# Side-chain choices for a nanobody against ribosomal protein uS11c

The target is small ribosomal subunit protein uS11c: MSKISRKSRLRKGKRGVQKGIIHIQAGFNNTIITVTDVRGQVILWSSAGACGFKGTRRSTPFAAQAAAENAVRASMDRGLKQAEVMISGPGPGRDTALRAIRRSGVTLSFVRDVTPMPHNGCRPPKKRRV

The starting binder is a nanobody, numbered sequentially along its chain: EVQLLESGGGEVQPGGSLRLSCAASGFTFSRYAMSWYRQAPGKQREWVSIILSDGITNYAESVKGRFTISRDNAKNTLYLQMSSLRAEDTAVYYCARPSRPDASVFLVEDFVYWGQGTLVTVKP

Folding the sequences together gives this model.
Amino acid sequence: MSKISRKSRLRKGKRGVQKGIIHIQAGFNNTIITVTDVRGQVILWSSAGACGFKGTRRSTPFAAQAAAENAVRASMDRGLKQAEVMISGPGPGRDTALRAIRRSGVTLSFVRDVTPMPHNGCRPPKKRRV
Amino acid sequence: EVQLLESGGGEVQPGGSLRLSCAASGFTFSRYAMSWYRQAPGKQREWVSIILSDGITNYAESVKGRFTISRDNAKNTLYLQMSSLRAEDTAVYYCARPSRPDASVFLVEDFVYWGQGTLVTVKP
């Protein structure tokens, strides 16, 4: 009788996620990438600092690219196929992190700028939809 | 030995505020990302907030704008300032530390050190 590995776990100790949310926080001193499931439960984080860049190198577009590439690769290893992107902050790694995610093969449903407005009760103008 | 000791929980009215503290020892606190998680009765633990060693923060959508994570590296203490509390915020709150300070990607499973938790109850 053929023994089919059924119930073969995708990854021991990992959460399988096919649809998720990628949060890019592009600060001046660091870029942080947080990947969550659709309910907002965190799957993983990466940052330019966590990738070994230090000091002013953490604020570079290259460091932000590395953080995004590492995060999305780890997410795809856990089954991520489709994602929304929430991006905030004006840091220099903003565009390079997003570009790395676009190139990854993950299907992007949309990208939204969620940068907070300081101390204002009025919502900022709506960001463009992509 | 890594130790994390949460405090500051208690009962509060809806709309009220609390500040949680987490005293850390047994490691070089300033080198580590730190997180808050919570667990309501009968529910799975859920992530609340993270602060990196360099002070960059992020929050779960359900608490954004109401909760503020911070750290004082001189006192080896992590904080969570909670405001505008709601009944759904009732949970045991835990601080957590990952296994390594310099991982390029932190998986949720990498947060392996946890405190005993502190209970926050928002009365109806």
């Amino acid at each position: 009788m053929s023994k089919i590995s059924r119930k073969s776990r995708l990854r021991k100790g990992k959460r399988g996620v096919q649809k998720g949310i990628i949060h890019i926080q592009a600060g001046f001193n660091n870029t942080i990438i947080t990947v969550t499931d659709v309910r907002g439960q965190v799957i993983l984080w990466s940052s330019a600092g966590a990738c070994g860049f230090k000091g002013t190198r953490r604020s570079t577009p290259f460091a932000a690219q590395a953080a995004a590439e590492n995060a999305v690769r780890a997410s795809m290893d856990r089954g991520l196929k489709q994602a929304e992107v929430m991006i905030s902050g004006p840091g220099p790694g903003r565009d390079t992190a997003l570009r790395a995610i676009r190139r990854s093969g993950v299907t992007l449903s949309f990208v939204r700028d969620v940068t907070p407005m300081p101390h204002n009760g009025c919502r900022p103008p709506k960001k463009r939809r992509v | 030995e890594v130790q994390l000791l949460e405090s500051g929980g208690g009962e509060v009215q809806p709309g009220g505020s609390l500040r949680l503290s987490c005293a850390a020892s047994g490691f070089t606190f300033s080198r580590y990302a730190m997180s808050w998680y919570r667990q309501a009765p009968g529910k799975q633990r859920e992530w609340v907030s993270i602060i990196l060693s360099d002070g960059i923060t992020n929050y779960a959508e359900s608490v954004k704008g109401r909760f503020t994570i911070s750290r004082d590296n001189a006192k080896n203490t992590l904080y969570l300032q909670m405001s505008s509390l709601r009944a759904e915020d009732t949970a045991v709150y835990y601080c957590a530390r990952p296994s390594r300070p310099d991982a390029s990607v932190f998986l949720v499973e990498d947060f392996v050190y946890w405190g005993q938790g502190t209970l926050v109850t928002v009365k109806p």

All structures and changes in binding described here are computed predictions, with no laboratory measurement behind them.

## I56S

Problem: How does the starting design respond when serine replaces its CDR2 isoleucine 56?

Solution: I56S ranks better and becomes the current lead. Isoleucine rests against target N30 and I32. Serine keeps the I32 contact and forms a hydrogen bond with N30, so a small polar group probably suits this neighboring amide better than a hydrocarbon does.

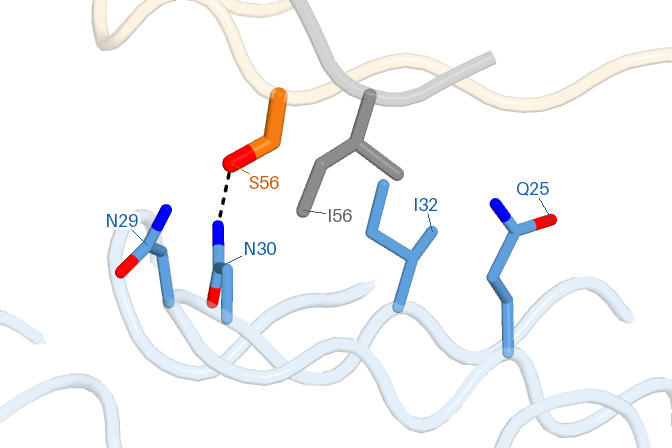
I56S near target Q25, N30 and I32, with the old side chain gray, the new one orange and target residues blue. Only one of the repeated predictions is pictured each time, with dashes for its possible hydrogen bonds; the discussion ignores those that don't recur across predictions.

## V108A

Problem: What happens when the binder's CDR3 valine 108 is trimmed to alanine?

Solution: V108A ranks better than the current lead and is carried forward. Both residues touch target I43 and share a backbone hydrogen bond with it, but alanine also meets V42. The smaller side chain may let the loop settle closer to this target strand.

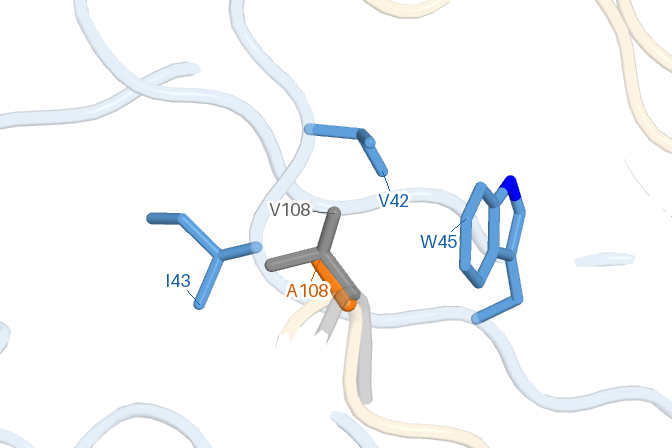
V108A beside target V42, I43 and W45.

## L52T

Problem: How does threonine compare with leucine at CDR2 position 52?

Solution: L52T ranks worse, so leucine stays. The residue's contact moves from target I32 to W45, and binder A108 loses touch with target V42. Threonine is shorter and more polar, and it may fill the space less well.

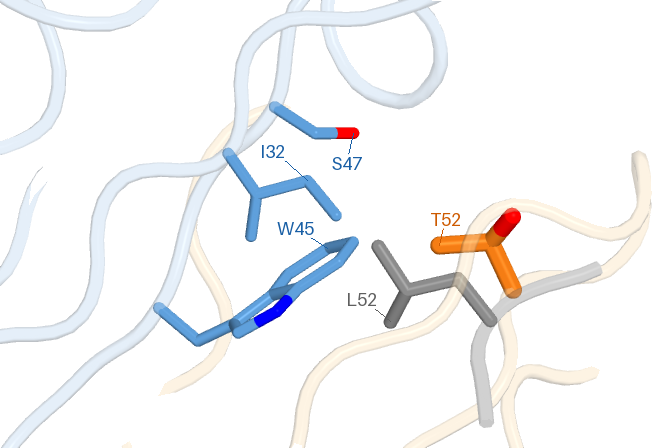
L52T with target I32, W45 and S47.

## D54Q

Problem: What follows from exchanging CDR2 aspartate 54 for the longer, neutral glutamine?

Solution: The D54Q candidate ranks worse and is set aside. In the current lead, aspartate forms a hydrogen bond with target N30, whereas glutamine only grazes G49 and A50. Losing that bond with little in return is the likely cost.

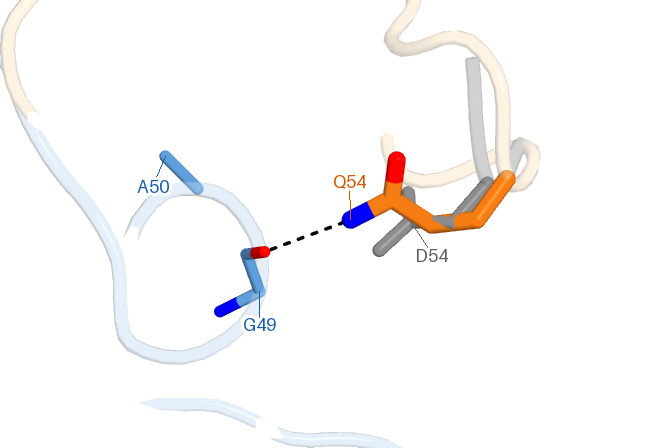
D54Q near target G49 and A50, with the old binder overlaid on the new pose.

## V105L

Problem: Does it matter whether CDR3 position 105 holds valine or leucine?

Solution: V105L ranks about the same, and valine is retained. Valine lies against target L44, N70 and A74, while leucine trades N70 for S46. Elsewhere, binder S56 and K64 gain contacts with target N30 and P116, respectively, and binder S104 gains a backbone hydrogen bond with target S47. These additions bring no clear predicted benefit.

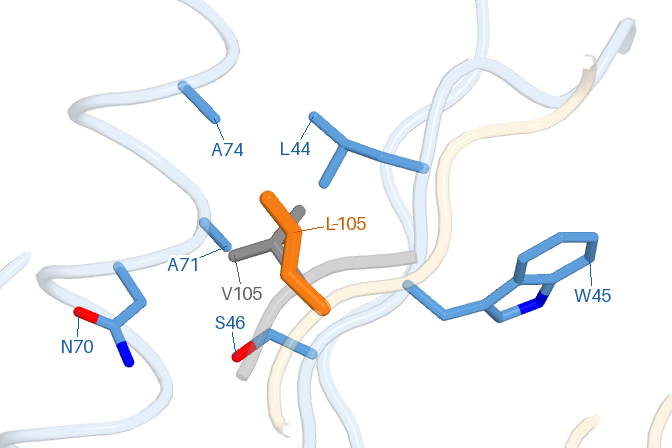
V105L among target L44, S46, N70 and A74.

## D54A

Problem: What is the effect of reducing CDR2 aspartate 54 to alanine?

Solution: D54A ranks worse, leaving the current lead unchanged. Alanine cannot make the side-chain hydrogen bond to target N30 and only brushes R58, although binder S56 gains contact with N30. Since both a longer and a shorter neutral residue fall behind, aspartate's carboxylate seems to matter.

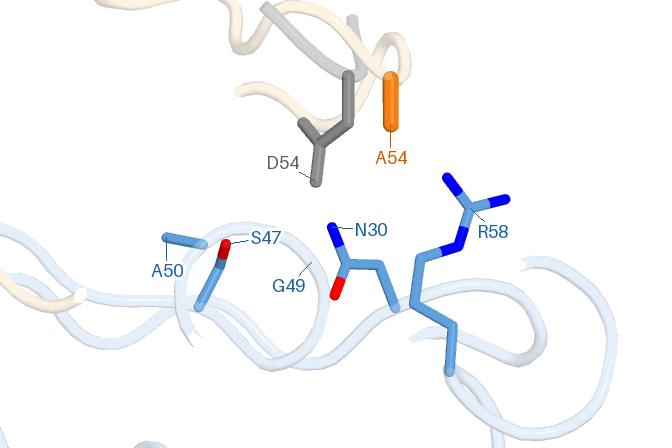
D54A with target N30, S47, G49 and R58.

## N58D

Problem: How does the binder fare with aspartate in place of CDR2 asparagine 58?

Solution: With N58D it ranks better, and the mutation is kept. Asparagine forms hydrogen bonds with target Q25 and T34. Aspartate keeps only the T34 bond in this model, while binder D54 gains contact with target R58. The contacts alone do not explain the gain, though added negative charge may suit such a basic target.

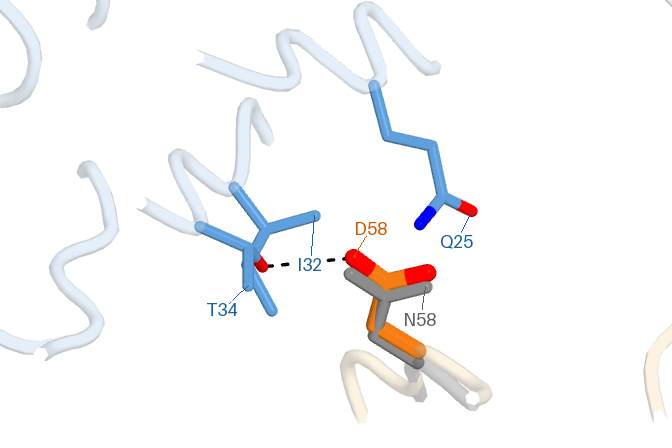
Binder mutation N58D beside target Q25, I32 and T34.

## F106K

Problem: What does lysine do in place of CDR3 phenylalanine 106?

Solution: F106K ranks worse and is dropped. The backbone hydrogen bond with target W45 survives, and lysine even adds contact with that residue. No lost contact accounts for the result, but holding a charge against this largely nonpolar patch may be costly.

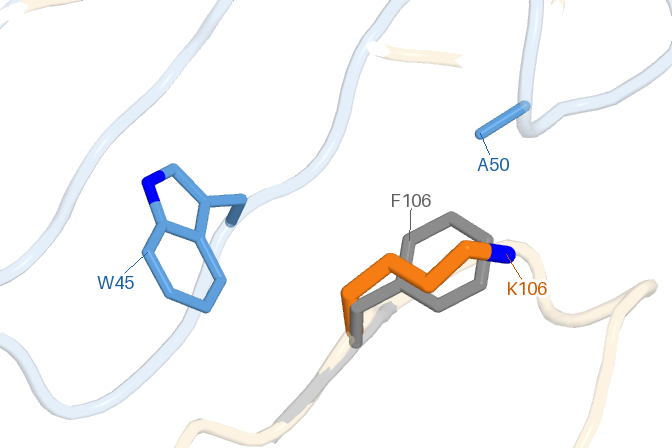
F106K near target W45 and A50.

## A108L

Problem: How does leucine compare with alanine at CDR3 position 108?

Solution: A108L ranks worse, so alanine remains. Leucine preserves the backbone bond with target I43 but leans on W45 instead of V42 and I43. Binder L52 also loses its contact with target I32. As with valine here, extra bulk appears to hinder the fit.

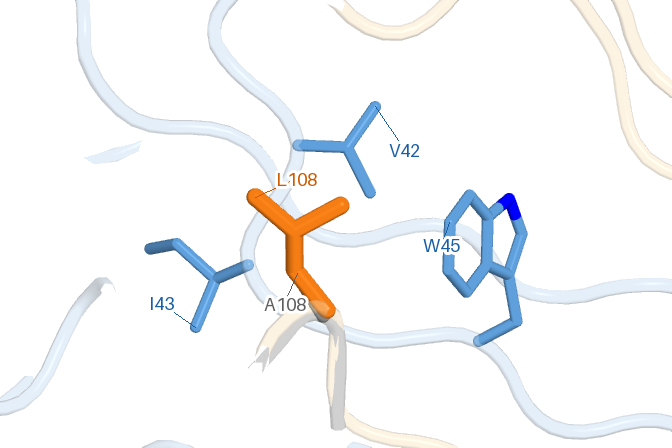
A108L alongside target V42, I43 and W45.

## F106P

Problem: What happens when proline takes the place of CDR3 phenylalanine 106?

Solution: F106P ranks far worse and is discarded. Phenylalanine pairs its backbone with that of target W45, but the proline candidate yields no reliable bound arrangement to inspect. Proline lacks an amide hydrogen and constrains the chain, so it plausibly disrupts this pairing.

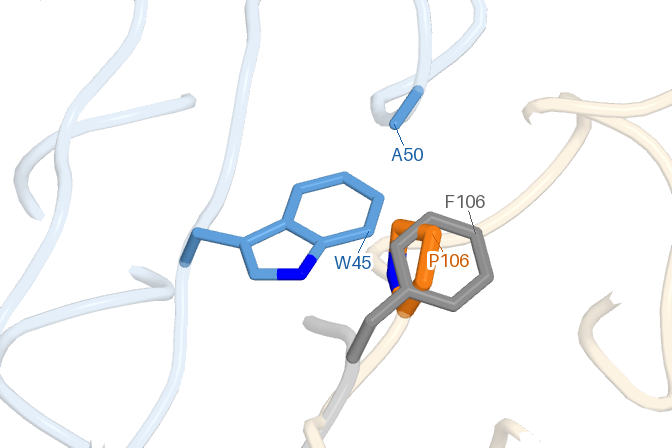
F106P with target W45 and A50.

## L107D

Problem: What comes of turning CDR3 leucine 107 into aspartate?

Solution: The L107D candidate ranks worse and is not adopted. Leucine sits against target L44, whereas aspartate contacts K14 and forms a salt bridge with R78. Binder A108 gains contact with target W45, and binder D54 loses target R58. The new charge pair apparently cannot make up for the lost hydrophobic contact.

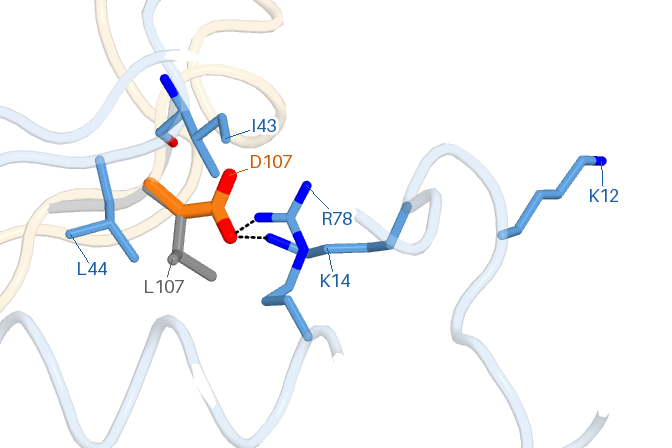
L107D among target K14, I43, L44 and R78.

## F106V

Problem: How does valine perform in place of CDR3 phenylalanine 106?

Solution: F106V ranks better and joins the current lead. Valine retains the backbone bond with target W45 and also nestles against that residue. Binder A108 exchanges target V42 for W45, while binder D54 loses contact with target R58. A compact, nonpolar, beta-branched residue favors an extended backbone, which may suit pairing with this strand.

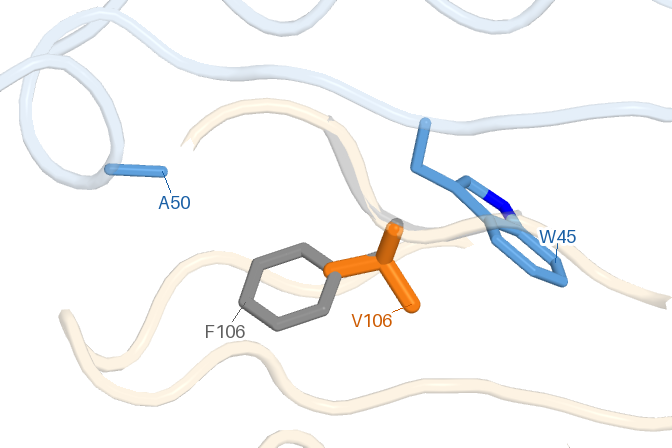
F106V beside target W45 and A50.

## A108W

Problem: What changes when CDR3 alanine 108 becomes tryptophan?

Solution: A108W ranks worse, and the current lead stands. Tryptophan keeps the backbone bond and contact with target I43 but swaps W45 for R15, and binder W114 picks up target L10. Valine, leucine and tryptophan all trail alanine, suggesting that a close fit here counts for more than reach.

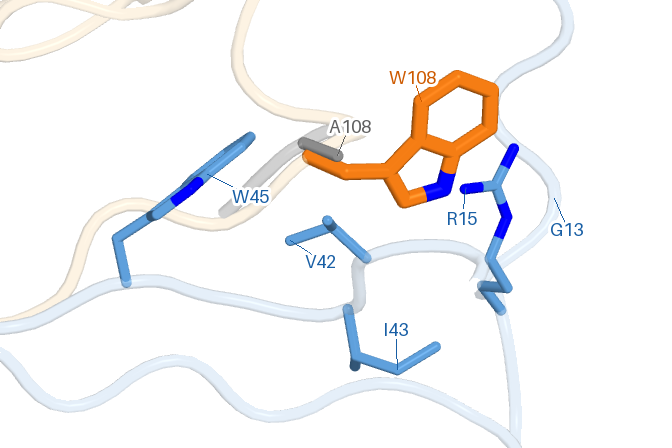
A108W near target R15, I43 and W45, with the old binder overlaid on the new pose.

## S104T

Problem: How does the candidate with threonine at CDR3 position 104 compare with its serine parent?

Solution: S104T ranks about level, so serine is kept. Both residues make a backbone hydrogen bond to target S46 and touch C51. Threonine also reaches N70, but its extra methyl group seems merely tolerated.

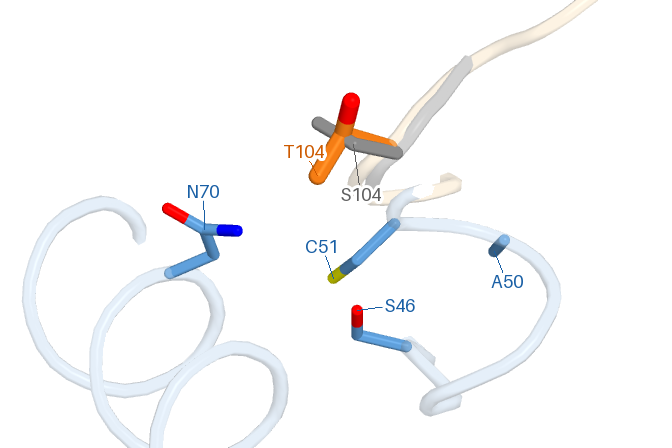
S104T with target S46, C51 and N70.

## L52F

Problem: What results from putting phenylalanine in place of CDR2 leucine 52?

Solution: L52F ranks far worse and is left behind. In the current lead, leucine only skims target W45, S46 and S47, and phenylalanine keeps just a faint contact with S47. The binder shifts on the target, losing the hydrogen bond from its D54 to target S47 and the contact between its A108 and target W45. The ring may be too bulky for a space that leucine fits better than either replacement.

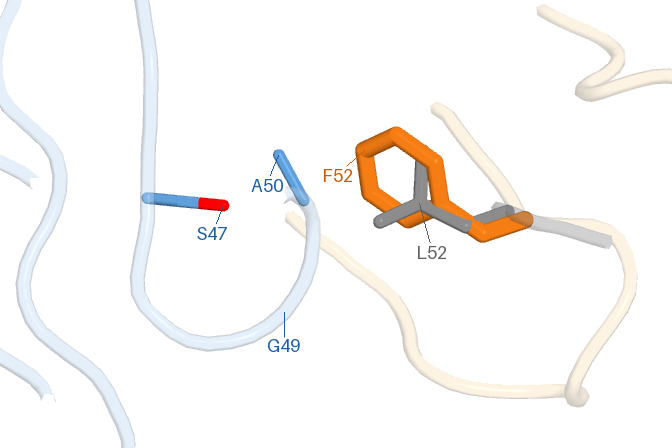
L52F near target S47, G49 and A50, with the old binder overlaid on the new pose.

## V106N

Problem: How does asparagine compare with valine at CDR3 position 106?

Solution: V106N ranks worse, so valine stays. The backbone bond with target W45 persists, but the packing against that residue disappears. Together with the lysine result, this suggests a preference for a nonpolar side chain here.

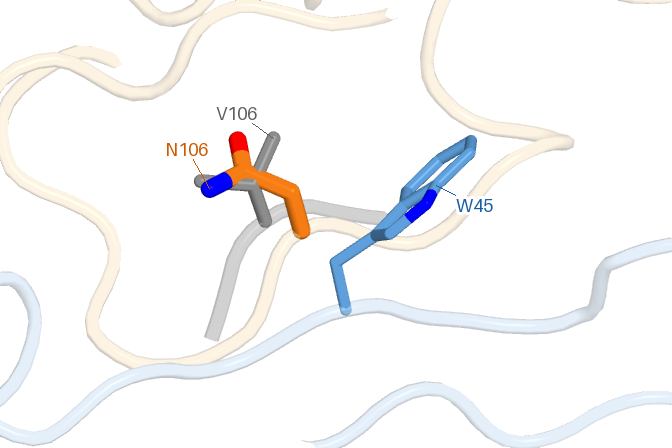
V106N beside target W45.

## V105Q

Problem: What is the effect of glutamine in place of CDR3 valine 105?

Solution: The V105Q candidate ranks far worse and is not carried forward. Of valine's contacts with target L44, N70 and A74, only A74 remains. Because the larger leucine is tolerated, polarity is a likelier cause than size alone.

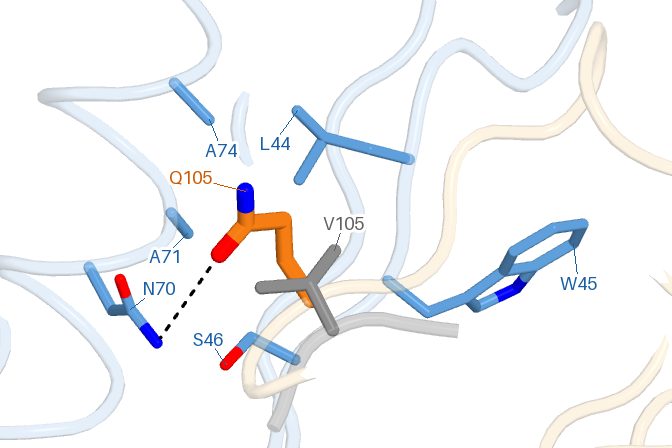
V105Q among target L44, N70 and A74.

## I56S+N58D+F106V+V108A

The best design in the series carries I56S+N58D+F106V+V108A. It ranks far better than the start, and its interface is predicted with confidence.

Its sequence is: EVQLLESGGGEVQPGGSLRLSCAASGFTFSRYAMSWYRQAPGKQREWVSIILSDGSTDYAESVKGRFTISRDNAKNTLYLQMSSLRAEDTAVYYCARPSRPDASVVLAEDFVYWGQGTLVTVKP

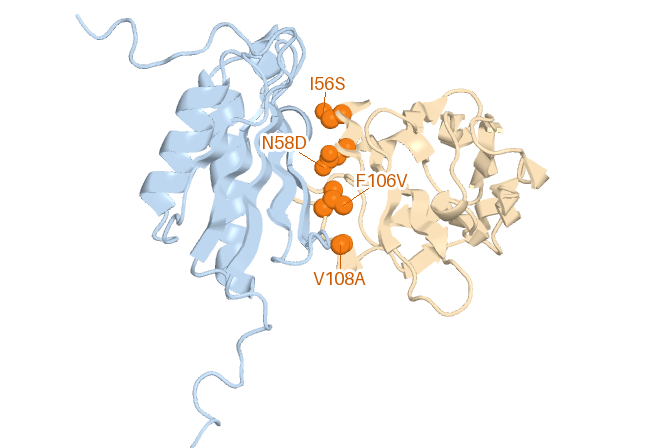
The whole final complex, with the target pale blue, the binder pale orange and the side chains that differ from the start as orange spheres.

## What this target wants from a binder

The predictions favor a CDR3 that runs along the target strand from I43 to S46, held by backbone hydrogen bonds at binder positions 104, 106 and 108. Serine or threonine serves at 104, and valine or leucine at 105. Compact valine does best at 106, hydrophobic leucine at 107 and small alanine at 108. Binder W47, I50 and F111 also surround target W45, and binder E109 forms a salt bridge with target R78, though no candidate tests these positions.

In CDR2, the predictions favor leucine at 52 and short polar side chains beyond it. In the final model, binder D54 forms hydrogen bonds with target N30, S47, G49 and R58, binder S56 with target N30, and binder D58 with target Q25 and T34.

The largest predicted penalties come from phenylalanine at binder position 52, glutamine at 105 and proline at 106. The models also disfavor threonine at 52, neutral replacements at 54, lysine or asparagine at 106, aspartate at 107 and bulk at 108.